Researcher: The target is lysozyme: MKYGIDVSTWQEGLDFERAKILGYDFCICRIGYTGSGYNLDDLFVHNINEAKANGMELGVYYYSTATTAEEAEAEAEWLLDQMNTYLDGVDLSAGVWLDVETEAQRNLGADELTAVVMAWVNRMNAAGKYVGLYGSYDMFMNGMNIDSLPNYVPLWVAQYSSRNDLQLDKPNANIKIWQYSESGNVDGVNVDENVMYE

The starting minibinder is: MRVEYDENGEPTGSLVFETEADRSLFRASLQNPELVERLAEVAENPELAEEVREELKEYMDEEDVDELFERLDDGAAEAVRALAEARRR

In silico complex, binder last:
């Protein structure tokens, strides 16, 4: 198992050398988010360069608000442009992730949201990118139909608990990462904490 | 480490990490679940403390082990038992 953090603009001042010393071997950086348009995370370039300089395995995630296939494909196209600009030749062994956590997405209906996220996955795969989905335990159990996902789509599940209940409840799901805490501490900077299986 | 309780006084299934030693124990318990069972035994059998300290040092820094034992009170012991139960499942 490997342990890691995920970071965004909320981790200003993070000491990545200290995070590595504490045993965090991978870092998943927010690259962008949908808000009023598509936005690069203000700290993305800093965070990815610092994680790389300190020998961490690298990943990225994109915060989605898509509720239609067309919106999901547009997010993917924008993300691909950013990856071509900032990540050419960079090994992303910690993955590329769609962050699915909005109320609108949760309330879309499980089969409909599953089709929306698969539009994103398919668009990314068409560009040669292997990608996965981030969501809460509730999102994966009730907001999506994860039994209908292809097994090559890995899951990054958030559940701040002593146990990963998604592993128990969905033993055939391709769960790669468990975000088990949102209260990690690197010299006073709060971080999300993760375990990667394998 | 503490068990988290909701507004009705019921455990939520979550643990509260108070120190880096708590985070280190949580990670070690994923690698070797028996460690938390052994630590839970110290709370009821203090004579085991030295032996269990040495077992924990195989997975954790000595500084973190020392902090765990220094802070091992009734609330921490409850949390360690909850973690042990979670690892048995």
């Amino acid at each position: 198992m490997k342990y890691g953090i995920d970071v965004s603009t909320w981790q200003e001042g993070l000491d990545f050398e200290r995070a590595k010393i504490l045993g965090y071997d991978f870092c998943i950086c927010r690259i962008g988010y949908t808000g009023s348009g598509y936005n690069l995370d203000d700290l993305f370039v800093h965070n990815i360069n610092e994680a790389k300089a300190n020998g961490m395995e690298l990943g990225v995630y994109y915060y989605s608000t898509a509720t239609t296939a067309e919106e999901a494909e547009a997010e993917a196209e924008w993300l691909l442009d950013q990856m071509n600009t900032y990540l050419d030749g960079v090994d992303l062994s910690a993955g590329v992730w769609l962050d699915v956590e909005t109320e609108a997405q949760r309330n879309l209906g499980a089969d409909e949201l599953t089709a929306v996220v698969m539009a994103w996955v398919n668009r990314m795969n068409a560009a040669g990118k292997y990608v996965g989905l981030y969501g809460s335990y509730d999102m994966f159990m009730n907001g999506m139909n994860i039994d209908s996902l292809p097994n090559y789509v890995p899951l990054w599940v958030a559940q701040y608990s002593s146990r990963n209940d998604l592993q128990l409840d969905k033993p055939n799901a391709n769960i790669k990462i468990w975000q088990y805490s949102e209260s990690g501490n690197v010299d006073g900077v709060n971080v999300d904490e993760n375990v990667m299986y394998e | 480490m503490r068990v988290e309780y909701d507004e009705n006084g019921e455990p939520t299934g979550s643990l509260v990490f108070e120190t880096e030693a708590d985070r280190s124990l949580f990670r070690a318990s994923l690698q070797n679940p028996e460690l938390v069972e052994r630590l839970a035994e110290v709370a009821e059998n203090p004579e085991l403390a030295e032996e269990v300290r040495e077992e924990l040092k195989e997975y954790m820094d000595e500084e973190d082990v020392d902090e765990l034992f220094e802070r091992l009170d009734d609330g921490a012991a409850e949390a360690v038992r909850a973690l042990a139960e979670a690892r048995r499942r």

Modeller: All the structures and binding outcomes here are computed predictions, not measurements.

Researcher: For the first trial, how does p.Phe26Gln + p.Arg87Met affect this binder?

Modeller: It is predicted to fall far below the starting design, our template. Binder Phe26 rests against target Ser162, Trp178 and Tyr180, while binder Arg87 hydrogen-bonds to that serine's backbone. The variant has no reliable pose, but losing both an aromatic ring and a hydrogen-bond donor plausibly hurts.

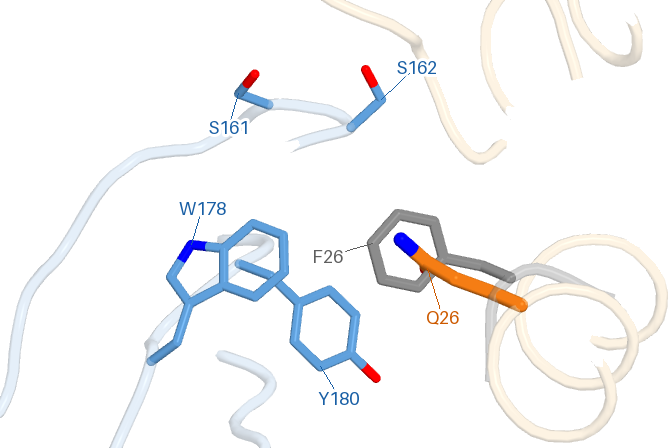
p.Phe26Gln is overlaid on the template's pose, old side chain gray and new orange, with target Ser162, Trp178 and Tyr180 in blue. Dashes in these pictures mark polar contacts in a single prediction; some don't hold up in repeat predictions, and the text doesn't count them.

Researcher: Is p.Glu20Asp + p.Leu30Ala worse at binding than the template?

Modeller: Yes, far worse in the prediction. Binder Glu20 only grazes target Leu22 and Asn185, whereas binder Leu30 nestles among target Met1, Tyr3, Trp178 and Val195. Alanine probably leaves that hydrophobic patch underfilled, though the mutations' effects can't be separated.

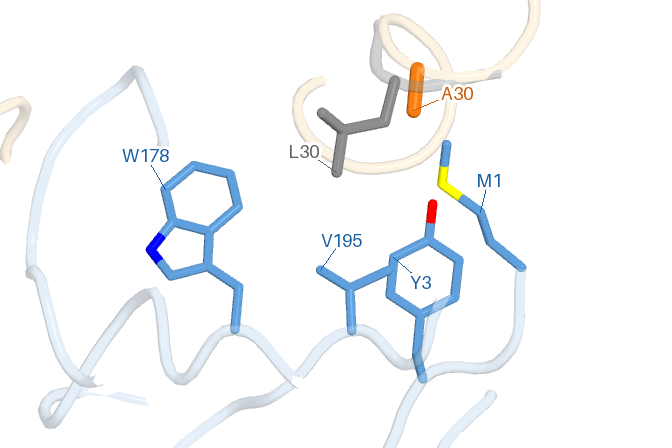
p.Leu30Ala is overlaid on the template's pose beside target Met1, Tyr3, Trp178 and Val195.

Researcher: Does p.Arg23Tyr + p.Leu30Gln reduce affinity?

Modeller: Yes, predicted affinity drops sharply. Binder Arg23 forms a salt bridge with target Glu193 and hydrogen-bonds to the backbone of target Ser183. Tyrosine lacks the charge, and glutamine would bring a polar amide into the hydrophobic patch.

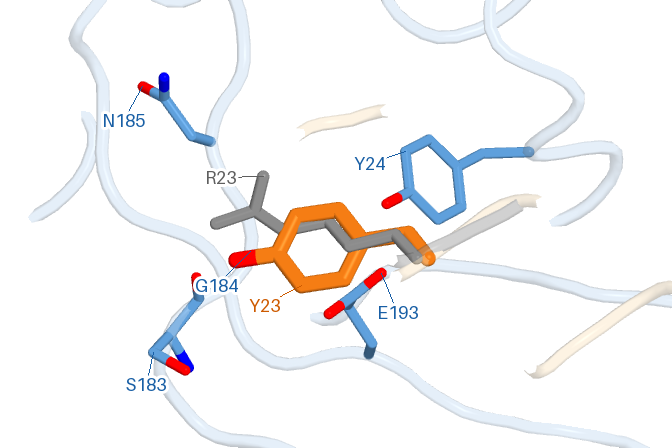
p.Arg23Tyr is overlaid on the template's pose near target Ser183 and Glu193.

Researcher: Would you classify p.Ser14Met + p.Leu30Val as affinity-enhancing, affinity-reducing or neutral?

Modeller: Strongly affinity-reducing, as modelled. Ser14, in a binder loop, hydrogen-bonds to the backbone of target Tyr160, which methionine's side chain can't do likewise. Valine is hydrophobic but may lack leucine's reach.

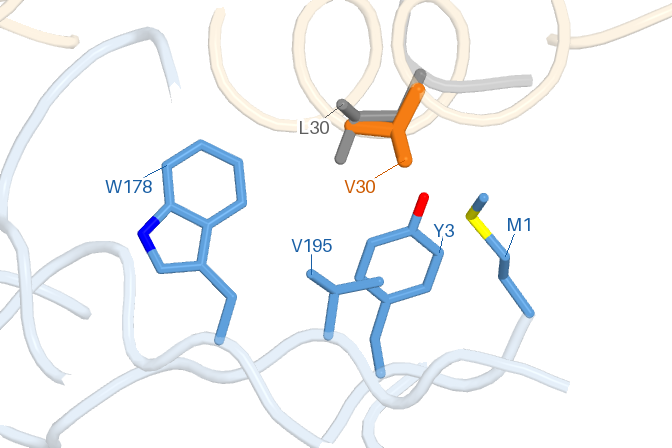
p.Leu30Val is shown with target Met1, Tyr3, Trp178 and Val195.

Researcher: Would I regret ordering p.Arg23Thr + p.Gln31Tyr?

Modeller: Probably; predicted binding gets much worse. Threonine gives up the salt bridge to target Glu193, and tyrosine adds bulk where binder Gln31 only brushes target Tyr3. Without a dependable pose, either could be responsible.

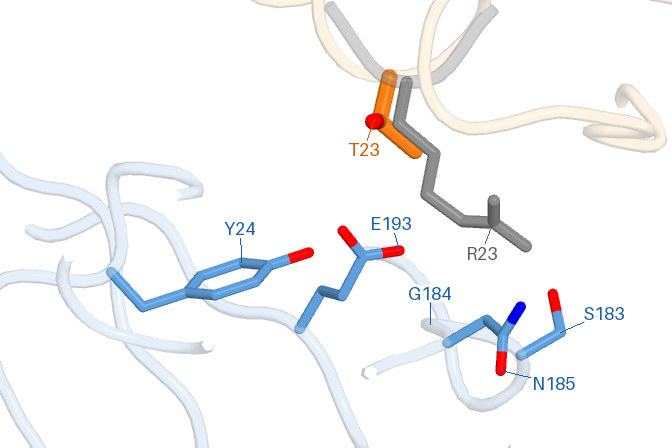
p.Arg23Thr is overlaid on the template's pose near target Ser183 and Glu193.

Researcher: How does p.Phe17Met + p.Arg23Lys compare with the template?

Modeller: It is expected to underperform badly. Phe17, in the binder's loop, lies against target Tyr180, and methionine removes that ring-to-ring contact. Lysine stays positive but may not reach both target Glu193 and Ser183 as arginine's broader head does.

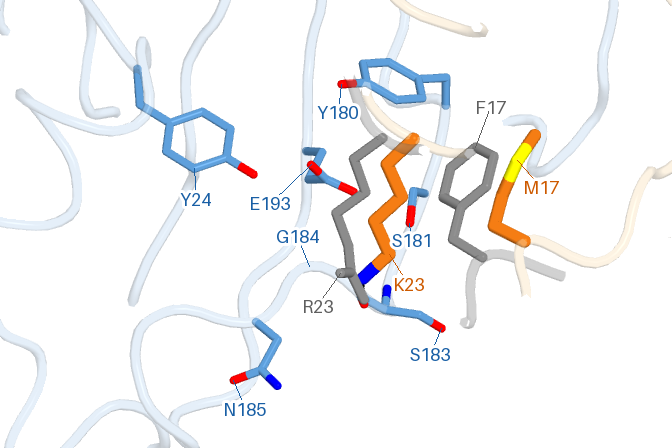
p.Phe17Met + p.Arg23Lys is shown with target Tyr180, Ser183 and Glu193.

Researcher: Is p.Ser14Thr + p.Glu20Lys a worse binder?

Modeller: Yes, it is predicted to be worse. Threonine keeps a hydroxyl for target Tyr160's backbone but adds a branch, and lysine reverses a charge at the interface's edge. No clear pose shows which matters.

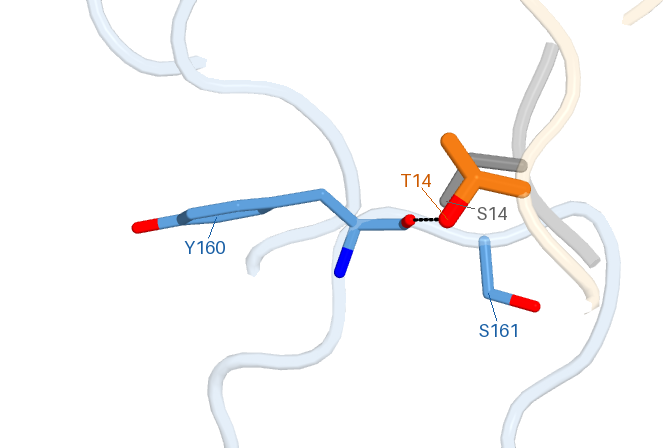
p.Ser14Thr is shown with target Tyr160 and Ser161.

Researcher: Does p.Phe17Tyr + p.Glu20Leu lower affinity?

Modeller: Yes, computed affinity decreases. The ring beside target Tyr180 gains a hydroxyl that may be hard to accommodate, while leucine removes a charge near target Leu22 and Asn185. The variant's placement is uncertain.

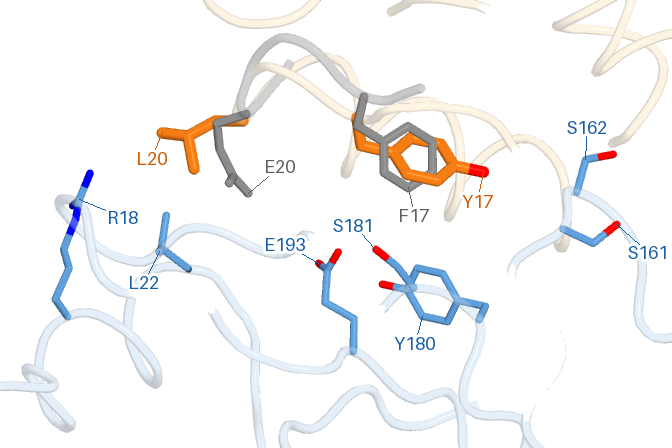
p.Phe17Tyr + p.Glu20Leu is shown with target Arg18, Leu22 and Tyr180.

Researcher: How would you classify p.Phe26Trp + p.Leu30Ile?

Modeller: Strongly affinity-reducing, by prediction. Both positions lie on the binder's first helix and touch target Trp178 in the template. A larger ring and a differently branched chain remain hydrophobic, which suggests that shape matters too.

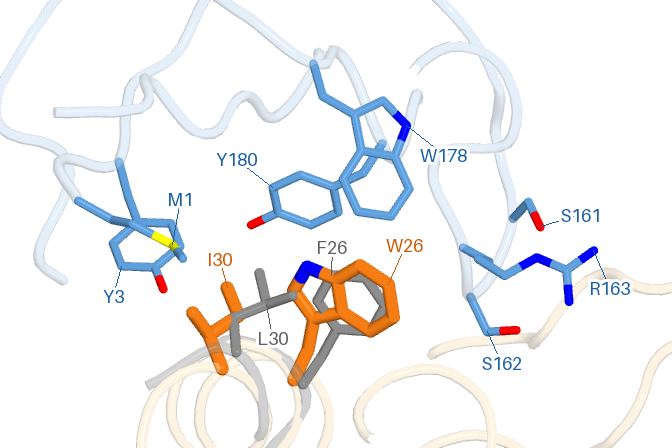
p.Phe26Trp + p.Leu30Ile is overlaid on the template's pose beside target Tyr3, Trp178 and Tyr180.

Researcher: Is p.Ala21Asn + p.Leu35Ala an order I'd regret?

Modeller: Probably; modelled binding gets worse. These residues, on the binder's first and second helices, have no consistent target contact, so the contacts don't explain it. The binder's own fold might suffer.

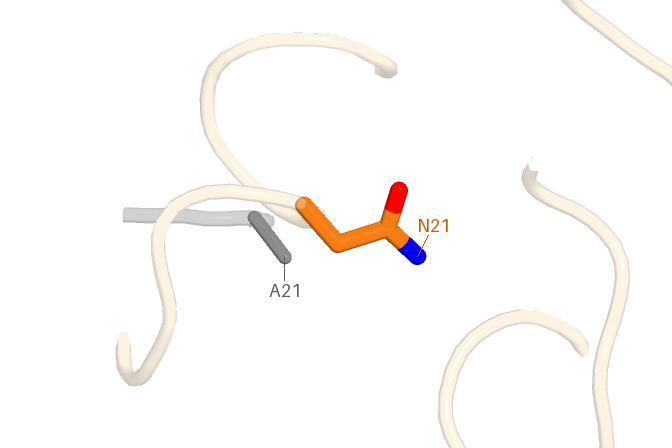
p.Ala21Asn is shown with no target residue close enough to draw.

Researcher: How does p.Glu20Phe + p.Arg87His fare against the template?

Modeller: It is predicted to do far worse. Histidine is probably too short to replace arginine's hydrogen bond from the binder's fifth helix to target Ser162. Phenylalanine also puts a bulky ring where glutamate made only glancing contact.

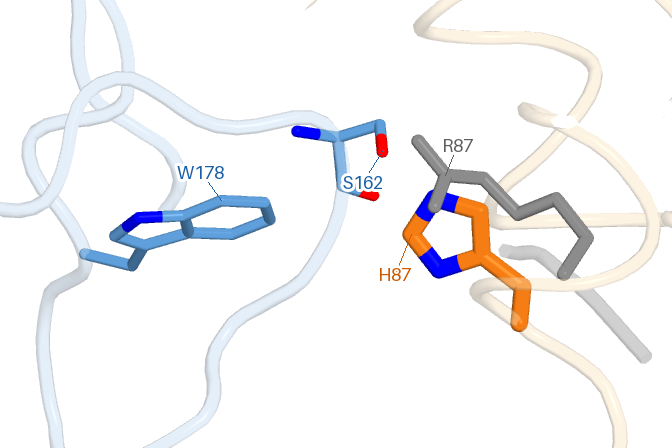
p.Arg87His is shown with target Ser162 and Trp178.

Researcher: Is p.Arg23Ser + p.Gln31Glu worse at binding?

Modeller: No, it is predicted to be better, and becomes the template. Binder Ser23 hydrogen-bonds to target Glu193, replacing arginine's salt bridge and backbone bond, and binder Glu31 gains a hydrogen bond to target Tyr3.

Binder Leu15 also gains a backbone-to-backbone hydrogen bond with target Tyr160, and binder Phe17 adds contact with target Ser181 and a bond from its backbone to target Ser183. Binder Leu30 loses target Met1. The smaller serine may let the loop settle closer, but neither mutation is tested alone.

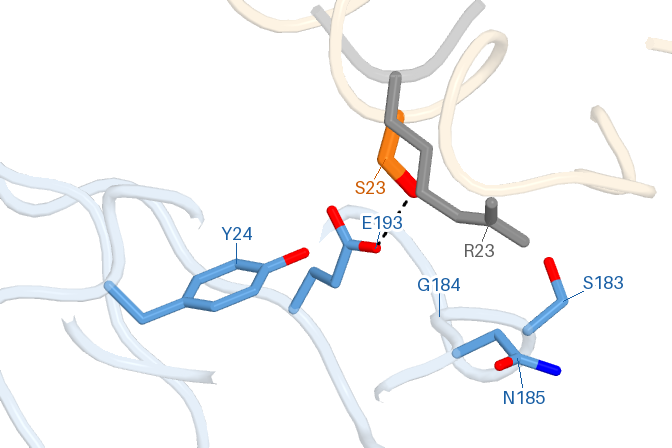
p.Arg23Ser is shown with target Ser183 and Glu193.

Researcher: Does p.Glu20Ala + p.Phe26Trp reduce this template's affinity?

Modeller: Yes, predicted affinity falls steeply. In this template, binder Glu20 forms a salt bridge with target Arg18, touches target Leu22 and hydrogen-bonds to target Asp187's backbone, despite their like charges. Alanine forfeits those polar bonds, and tryptophan may crowd target Trp178 and Tyr180.

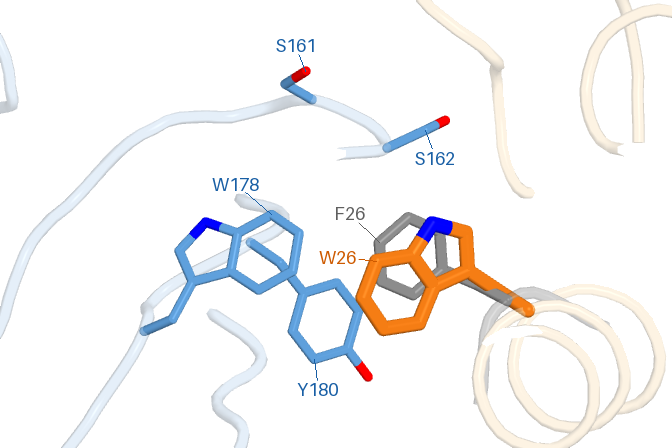
p.Phe26Trp is shown with target Ser162, Trp178 and Tyr180.

Researcher: Is p.Ser14Phe + p.Ala86Gly enhancing, reducing or neutral?

Modeller: Affinity-enhancing, as modelled, so it becomes the template. Binder Phe14 loses serine's hydrogen bond but still lies against target Tyr160, perhaps offering a broader surface. Binder Gly86 only skims target Ser162 and Arg163, where alanine pressed on the serine, and binder Ala82's backbone gains a hydrogen bond to that serine. Either mutation could be helping.

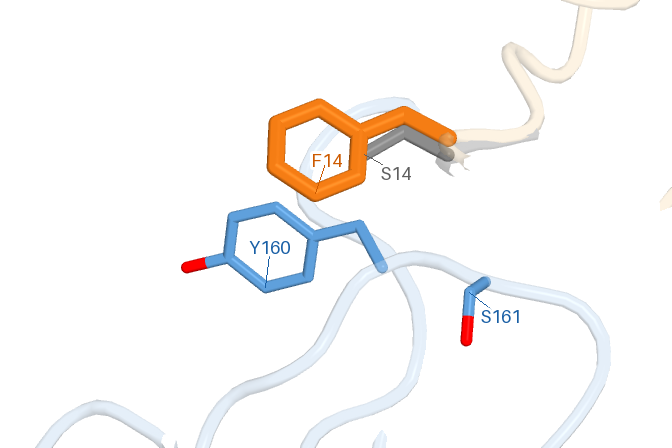
p.Ser14Phe is shown with target Tyr160 and Ser161.

Researcher: Would I regret ordering p.Phe14Ser + p.Phe17Leu?

Modeller: Not really; predicted binding is about unchanged, and the template stays. Binder Ser14 hardly reaches target Tyr160. Binder Leu17 keeps phenylalanine's contacts with target Tyr180 and Ser181 and its backbone bond to target Ser183, but no longer packs against that serine or target Glu193. Binder Arg27 loses its packing against target Tyr24. These losses may be minor, or the mutations may offset each other.

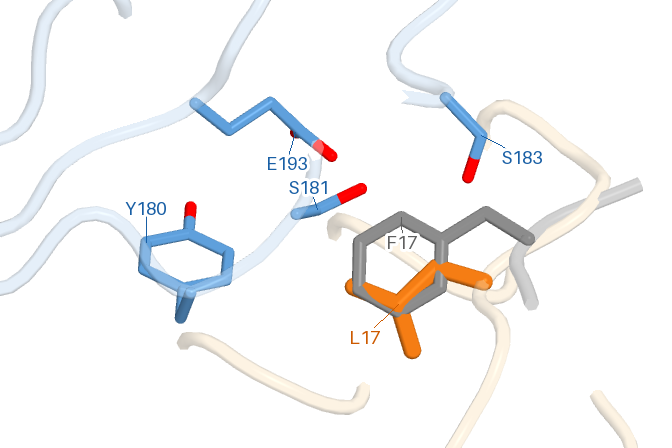
p.Phe17Leu is shown with target Tyr180, Ser181, Ser183 and Glu193.

Researcher: How does p.Leu15Ala + p.Leu30Val compare?

Modeller: It is expected to trail the template by a wide margin. Binder Leu15 lies against target Ser161 and Ser162, and binder Leu30 against target Tyr3 and Val195. Shortening both probably loosens the fit, although alanine could in principle keep the backbone bond to target Tyr160.

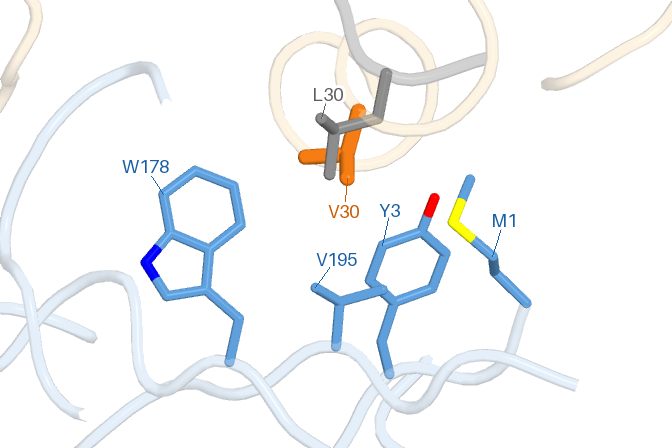
p.Leu30Val is shown with target Met1, Tyr3, Trp178 and Val195.

Researcher: Is p.Phe26Trp + p.Leu83Ala worse than the template?

Modeller: Yes, far worse by prediction. Alanine trims binder Leu83, which rests on target Ser162. Every variant with tryptophan at binder position 26 fares badly, suggesting a poor fit against target Trp178 and Tyr180, though it always comes with another mutation.

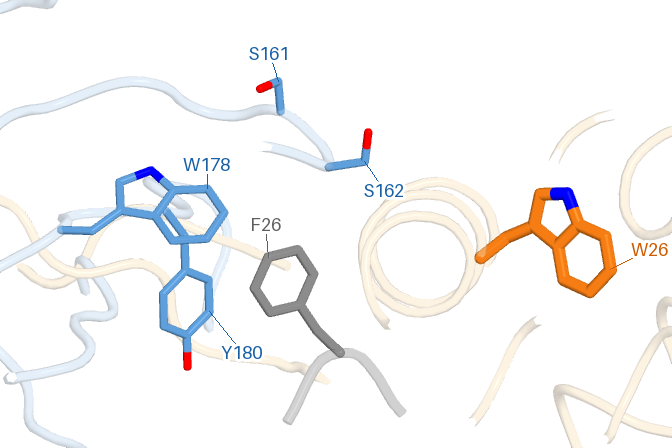
p.Phe26Trp is overlaid on the template's pose beside target Ser162, Trp178 and Tyr180.

Researcher: Does p.Phe17Leu + p.Glu78Ala reduce affinity?

Modeller: No, predicted affinity increases, and both mutations are kept. Binder Leu17 again holds target Tyr180, Ser181 and the backbone bond to Ser183, with less packing than phenylalanine. Binder Arg27's backbone gains a hydrogen bond to target Tyr3. Binder position 78 has no lasting target contact before or after, so the contacts explain little. Compared with the earlier leucine variant, retaining binder Phe14 or removing binder Glu78 could make the difference.

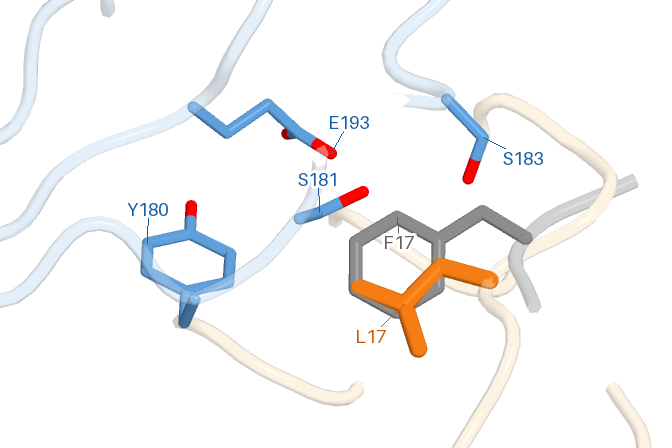
p.Phe17Leu is shown with target Tyr180, Ser181, Ser183 and Glu193.

Researcher: Which design is best overall?

Modeller: This last one, carrying p.Ser14Phe + p.Phe17Leu + p.Arg23Ser + p.Gln31Glu + p.Glu78Ala + p.Ala86Gly. It is predicted to bind far better than the start, with a confidently modelled interface.

Its sequence is: MRVEYDENGEPTGFLVLETEADSSLFRASLENPELVERLAEVAENPELAEEVREELKEYMDEEDVDELFERLDDGAAAAVRALAEGRRR

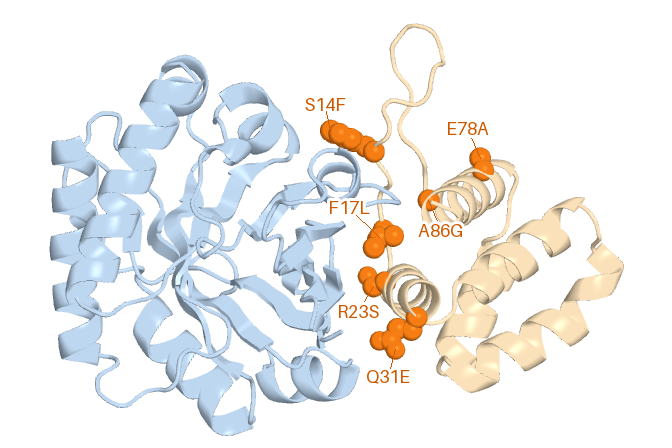
The final complex shows the target in pale blue and the binder in pale orange, with side chains changed from the start as orange spheres.

Researcher: What does this target want from a binder?

Modeller: The predictions favor a closely fitted hydrophobic centre: binder Phe26 against target Trp178 and Tyr180, and binder Leu30 against target Tyr3 and Val195. In the binder's loop, they favor phenylalanine at 14, leucine at 15, and leucine or phenylalanine at 17, with backbone bonds to target Tyr160 and Ser183.

Around that centre, they favor matched polar groups: binder Glu20 with target Arg18, binder Ser23 and Arg27 with target Glu193, and binder Glu31 with target Tyr3. Binder Ala82, Leu83 and Arg87 hold target Ser162.

Since the mutations come in pairs, individual blame is tentative. Still, the predictions argue against shortening, rebranching or adding polarity to binder Leu30, putting tryptophan or glutamine at 26, trimming the leucines at 15 and 83, or replacing binder Glu20 or Arg87.